Designing an antibody against a Thermofilum ParB/Sulfiredoxin domain protein

The target is a ParB/Sulfiredoxin domain-containing protein from Thermofilum, or possibly one domain of it: MRGYWLQSKNNIELCAISELRPHEECEQDRLMTLLASIVKDGVLKKPIAVDKGTRVILDGHHRFEALKCLGCRYIPCIMFNYKSPLILVKSFGDGKNIPKEQVLKAGLSGKLFPPKTTKHLVFTWKGLVHISRFEPDINIELELLR

The starting binder is an antibody Fv with a VH and a VL chain: VH: QVQLQESGPGLVKPSETLSLTCTVSGFSVEYSWWHWVRQAPGKGLEWLGVINPNIEDEYNTPFTSRLTISVDTSKNQFSLKLSSVTAADTAVYYCARSRNLSLSHWGQGTLVTVSS VL: EIVLTQSPDFQSVTPKEKVTITCRASQSTDDDHHWYQQKPDQSPKLLIKHGSGLQSGIPSRFSGSGSGTDFTLTINSLEAEDAATYYCQQNDGNSFTFGQGTKLEIK

Folding the sequences together gives this model.
Amino acid sequence: MRGYWLQSKNNIELCAISELRPHEECEQDRLMTLLASIVKDGVLKKPIAVDKGTRVILDGHHRFEALKCLGCRYIPCIMFNYKSPLILVKSFGDGKNIPKEQVLKAGLSGKLFPPKTTKHLVFTWKGLVHISRFEPDINIELELLR
Amino acid sequence: QVQLQESGPGLVKPSETLSLTCTVSGFSVEYSWWHWVRQAPGKGLEWLGVINPNIEDEYNTPFTSRLTISVDTSKNQFSLKLSSVTAADTAVYYCARSRNLSLSHWGQGTLVTVSS
Amino acid sequence: EIVLTQSPDFQSVTPKEKVTITCRASQSTDDDHHWYQQKPDQSPKLLIKHGSGLQSGIPSRFSGSGSGTDFTLTINSLEAEDAATYYCQQNDGNSFTFGQGTKLEIK
């Protein structure tokens, strides 16, 4: 069965955590819950989404911070071309479009948005879906990320 | 402006593979959804499938065992291969583009006849 | 699977008349349905997108409306060049689906 899955066409890279640029702050309660879950499982279940050109994180800030707290050097990333008009950013708050330039500025400057600011969406042939739909279950062992 | 042009043999023998290429100009094949649609003589439109080279592909259910859609980004082209053809596969084949759910750009179409 | 049924299959019409073509979906769809015109020996051309959005370059005599399962294409003051086959299309579910077509001829 031919898949609808990004896995056969995606580049999953192990990226150095030091090279990645978050654009949004995490919620501390959610981060602590995720940390505990990752330690218990011994794996990271899904890669994070990253812009290939700038290494700005598009989705997965809590997973990024959790691995950073655990002393990992690497994190698996799904690379996107953020220039693509198929990627759209909306505000969680009012649902209005956020220019991708503002997201990149936040990531490159280190002046992060507050938690729950951006929602990254992808225009698919079936409609608009959250970018996380393209993050496959990989269940990578933490020991490989050190 | 975005233009699409189908190319390939107009005549294919039964049991062989129908192979078509759509050449895209004025826009990167990476940044849109690319479709194949066909129309048997005197009949309506039948969607075959869709691809984006970096995201996914999907085929209409009756064709999943015979159809392959692929992209060559270096040539800015996408292609169709339909195996084990019969006379029922005789049709005009169109390539088309979508970004936001509608097929906004169409090629001219190319007639493929399946005949001995 | 969502089936689109158009009405009528065929209509012979007089120039300058108002023409309405309907499309009924087997399940409710949002505004994710579209209309195409296909003249003889030509490729289809997008007329109406997202229920009511007029595509660039399409004359204002064409309009779309409807919601839920029932959608219409309207041609106000039909012109001779509008003789063609018209298709509705939706892309909910797991495939693009076209209606069977409505052929308009000029009397």

The site consists mostly of target loops, notably Asn81 to Leu86 and Thr124 to Gly127, along with Phe123 on a strand and Phe134 on a helix. At the start, target Trp125 is surrounded by VH Trp33, Trp47, Val50, Glu56 and Glu58 and by VL Phe96. VH Tyr31 lies against target Asn81, Ser84 and Pro85, while VH Asp57 forms a salt bridge with target Lys9.

All structures and binding effects here are computed, not measured. Residues are numbered sequentially along each chain, and each design is compared with the parent sequence, meaning the best one so far.

The first design puts tyrosine in place of VH Glu56 and glutamine in place of VL Gly93. The modelled interface deteriorates. In the parent, Glu56 hydrogen-bonds to target Trp125 and Gly93 grazes target Lys126. Larger side chains may crowd this loop, but the variant has no reliable pose to check.

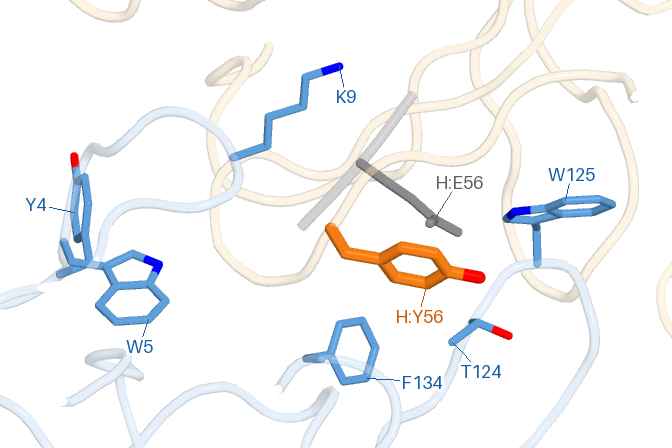
Tyrosine in place of VH Glu56 near target Trp125 and Phe134, with the old side chain gray, the new one orange and target residues blue. Dashes in these pictures mark polar contacts in a single prediction; only those that persist from model to model count as bonds in the text.

Next come leucine in place of VH Ile55 and aspartate in place of VH Leu101. The modelled interface improves greatly, and this becomes the parent sequence. Position 55, in CDR-H2, keeps target Phe134 and trades Leu6 for Phe80, so leucine's shape may suit these aromatic rings. In CDR-H3, Asp101 only brushes the loop where Leu101 rested on target Lys126. Elsewhere, VH Glu56 gains a salt bridge to target Arg133, and the backbone of VL Gly93 hydrogen-bonds to Lys126. Neither mutation can take the credit alone.

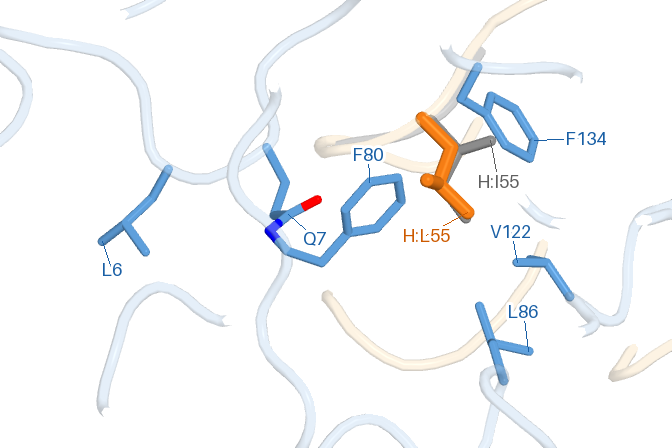
Leucine in place of VH Ile55, with target Leu6, Phe80 and Phe134.

With glutamate in place of VH Asp57, the modelled interface deteriorates sharply. Asp57 no longer has a stable target contact in the parent, and the variant cannot be placed with confidence, so contacts do not explain the loss. Since the charge is unchanged, side-chain length may matter to the shape of CDR-H2.

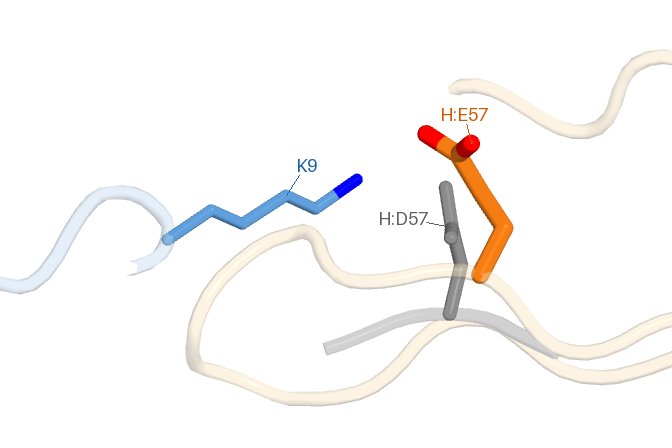
Glutamate in place of VH Asp57, overlaid on the parent's pose near target Lys9.

Phenylalanine in place of VH Tyr31 is paired with arginine in place of VH Asn54, and the modelled interface deteriorates badly. Phenylalanine lacks the hydroxyl available to Tyr31, which hydrogen-bonds to target Asn81. Arginine brings a positive charge where Asn54 skims target Lys9, possibly causing repulsion. No dependable pose emerges, and this pair alone cannot separate the effects.

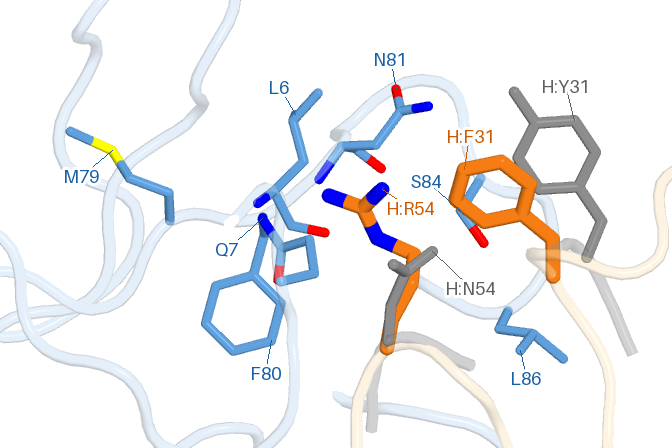
Phenylalanine in place of VH Tyr31 and arginine in place of VH Asn54, overlaid on the parent's pose with target Leu6, Phe80 and Asn81.

Another design has serine in place of VH Pro53 and asparagine in place of VH Asp57. Here the modelled interface deteriorates steeply, leaving the pose uncertain. Pro53 makes only glancing contact with target Lys9, and Asp57 has no lasting partner on the target. Losing proline's rigidity or aspartate's charge could unsettle CDR-H2.

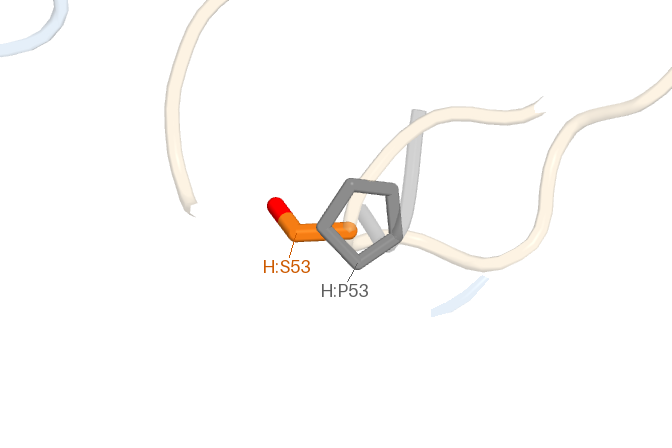
Serine in place of VH Pro53, overlaid on the parent's pose.

Leucine goes in place of VH Trp33 and isoleucine in place of VH Arg99. The modelled interface deteriorates severely. In the parent, Trp33 lies against target Leu86, Thr124 and Trp125 and hydrogen-bonds to the Phe123 backbone. Arg99 rests on target Phe123 and hydrogen-bonds to the Pro85 backbone. The variant's pose is unresolved, but these smaller aliphatic side chains cannot donate hydrogen bonds and probably fail to span the two loops.

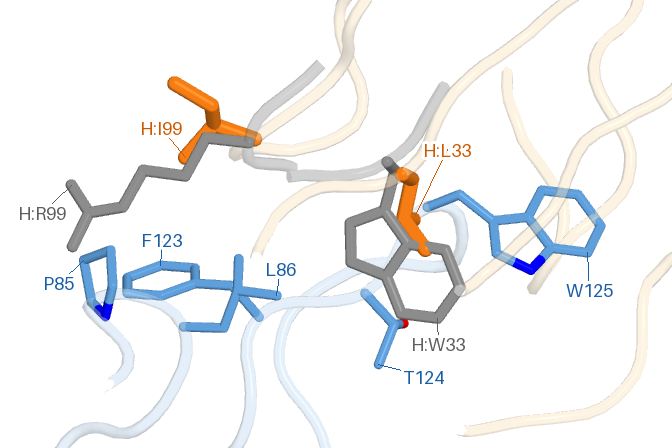
Leucine in place of VH Trp33 and isoleucine in place of VH Arg99, overlaid on the parent's pose with target Pro85, Phe123 and Trp125.

In CDR-H1, methionine in place of VH Phe27 accompanies phenylalanine in place of VH Tyr31. The modelled interface improves, and both mutations carry forward. Phe31 keeps the packing against target Ser84 and Pro85 without the hydrogen bond to Asn81, while position 27 goes from grazing Pro85 to having no regular contact. That does not explain the gain. It does suggest that the hydroxyl is dispensable, and makes VH Arg54 the likelier cause of the earlier loss with Phe31.

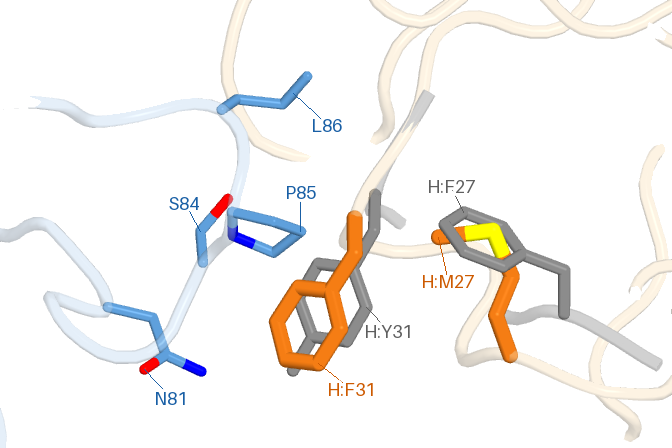
Methionine in place of VH Phe27 and phenylalanine in place of VH Tyr31, with target Asn81, Ser84 and Pro85.

With isoleucine in place of VH Asp101, the modelled interface improves, giving a new parent sequence. Aspartate only skirted the target loop from Thr124 to Gly127, whereas isoleucine settles against Lys126 and Gly127. VL Asn91 also gains contact with Lys126. A lysine has a long hydrocarbon stem beneath its charge, which may be why a nonpolar neighbour suits this one better than an acid does.

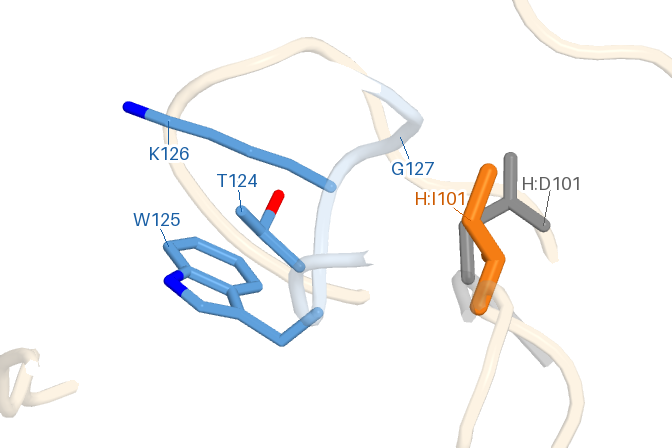
Isoleucine in place of VH Asp101, beside target Lys126 and Gly127.

When leucine stands in place of VH Glu30, the modelled interface deteriorates. Glu30 lightly touches target Leu86, and leucine finds no consistent partner, although the VH Asn54 backbone gains a hydrogen bond to target Asn10. The contacts give no clear cause; leaving a nonpolar side chain exposed is one possibility.

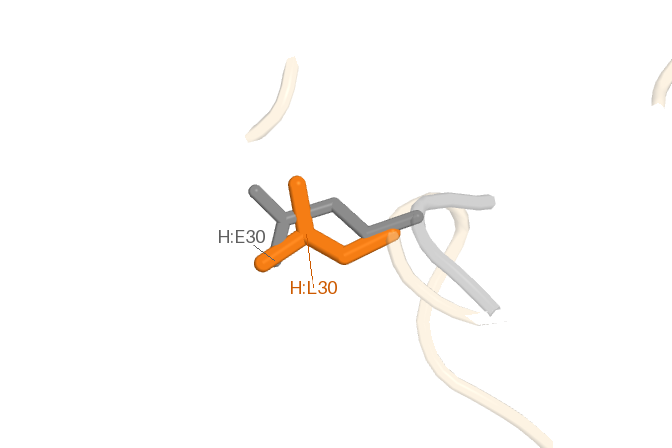
Leucine in place of VH Glu30.

The next design carries arginine in place of VH Asp57 and glycine in place of VH Arg99. Its modelled interface deteriorates greatly, with no trustworthy pose. Glycine removes the side chain that reaches target Pro85 and Phe123, while arginine reverses the charge at a position already sensitive to a milder change. Either could be responsible.

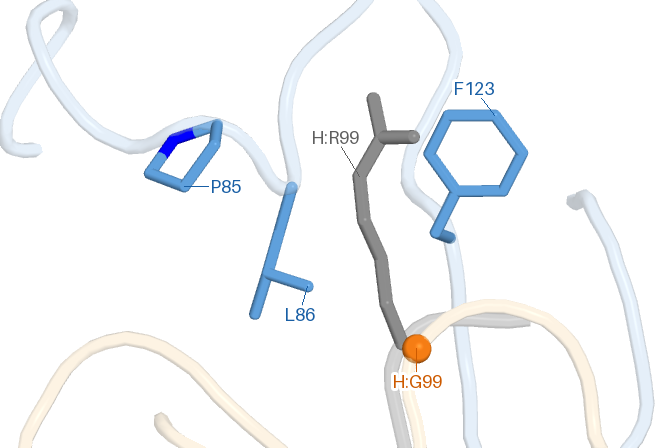
Glycine in place of VH Arg99, overlaid on the parent's pose with target Pro85, Leu86 and Phe123.

Aspartate in place of VH Leu55 comes with glycine in place of VH Ser98, and the modelled interface deteriorates heavily. Leu55 sits against target Phe134, an unpromising neighbour for a carboxylate. Ser98 just reaches target Trp125, and glycine could loosen CDR-H3. Without a settled pose, both explanations remain tentative.

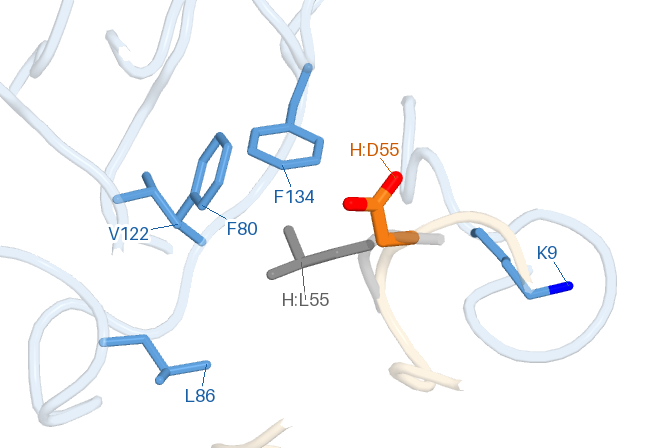
Aspartate in place of VH Leu55, overlaid on the parent's pose with target Phe80, Val122 and Phe134.

With asparagine in place of VH Ile51, the modelled interface deteriorates sharply. Ile51 has no persistent target contact in the parent and Asn51 merely grazes target Lys9, yet the pose shifts. New contacts, including VH His35 against target Trp125, come at the cost of the hydrogen bonds from VH Trp33 to the target Phe123 backbone and from VH Glu56 to Trp125. Isoleucine probably supports the binding surface from within the antibody.

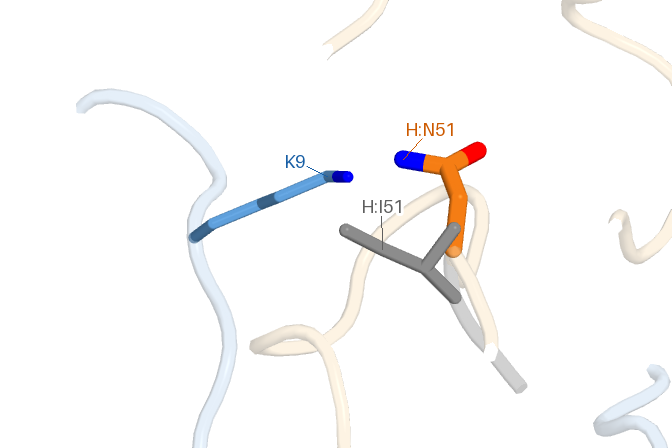
Asparagine in place of VH Ile51, near target Lys9.

Valine in place of VH Phe31 is combined with isoleucine in place of VH Val50. The modelled interface deteriorates by a wide margin. Val31 retains target Ser84 and Pro85 but misses Asn81, which Phe31 reaches in the current parent. Ile50 still meets target Trp125, but VH Trp47 loses that contact, and VH Ile101 leaves target Lys126 and Gly127. Added contacts from VH Glu56 and Arg99 do not compensate. Too little reach at 31 or too much bulk at 50 could be the cause.

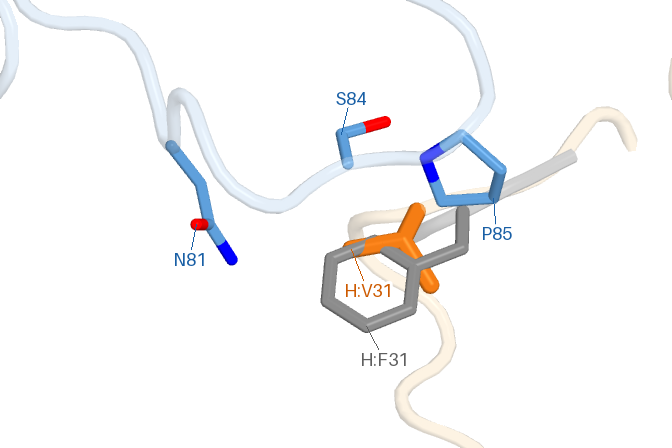
Valine in place of VH Phe31, with target Asn81, Ser84 and Pro85.

Methionine goes in place of VH Val50 and glutamate in place of VH Ile101. The modelled interface deteriorates severely, and no reliable pose is found. Methionine may overfill the space where valine meets target Trp125, while glutamate may forfeit isoleucine's packing against target Lys126 and Gly127.

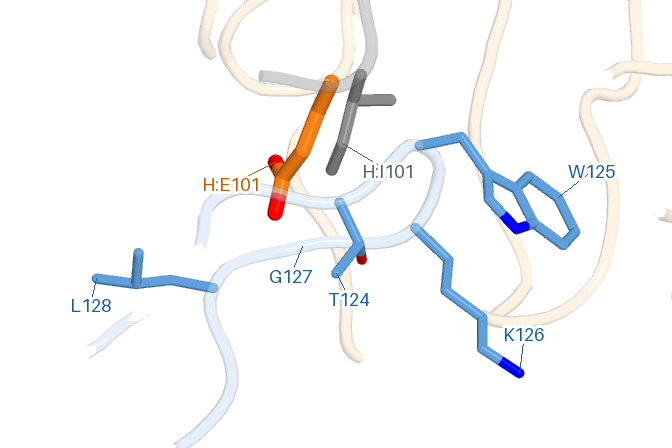
Glutamate in place of VH Ile101, overlaid on the parent's pose with target Trp125, Lys126 and Gly127.

The best design overall is the one that introduces VH Ile101, and it also carries VH Met27, Phe31 and Leu55, with VL unchanged. Its modelled interface is confidently predicted and greatly improved over the start.

Its sequence is: VH: QVQLQESGPGLVKPSETLSLTCTVSGMSVEFSWWHWVRQAPGKGLEWLGVINPNLEDEYNTPFTSRLTISVDTSKNQFSLKLSSVTAADTAVYYCARSRNISLSHWGQGTLVTVSS VL: EIVLTQSPDFQSVTPKEKVTITCRASQSTDDDHHWYQQKPDQSPKLLIKHGSGLQSGIPSRFSGSGSGTDFTLTINSLEAEDAATYYCQQNDGNSFTFGQGTKLEIK

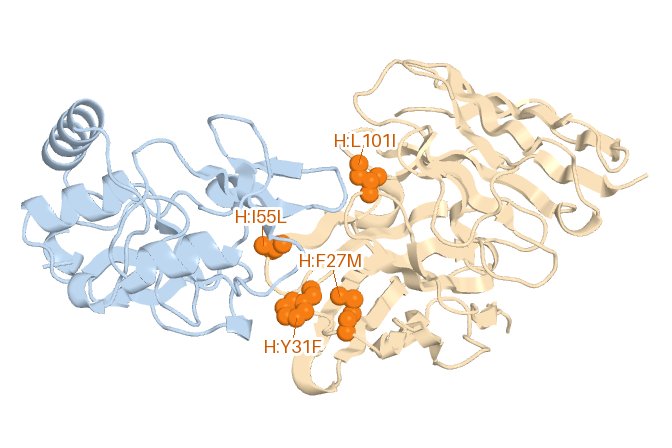
The final complex, with the target pale blue, the binder pale orange and side chains that differ from the start as orange spheres.

The predictions favor a binder that encloses target Trp125 with aromatic rings at VH 33, VH 47 and VL 96, a compact valine at VH 50 and a hydrogen-bonding glutamate at VH 56. VH Trp33 and Arg99 anchor it to the target backbone. Around that core they favor nonpolar side chains: phenylalanine at VH 31 against target Pro85, leucine at VH 55 against target Phe134, and isoleucine at VH 101 against target Lys126 and Gly127. Only the last of these is tested on its own.

The predictions also favor keeping VH Glu30, Ile51 and Asp57, despite their scant contact with the target. They argue against an acid at VH 101 and, on the weaker evidence of paired mutations, against charge at VH 54 or 55, extra bulk at VH 50, and smaller side chains at VH 33 or 99.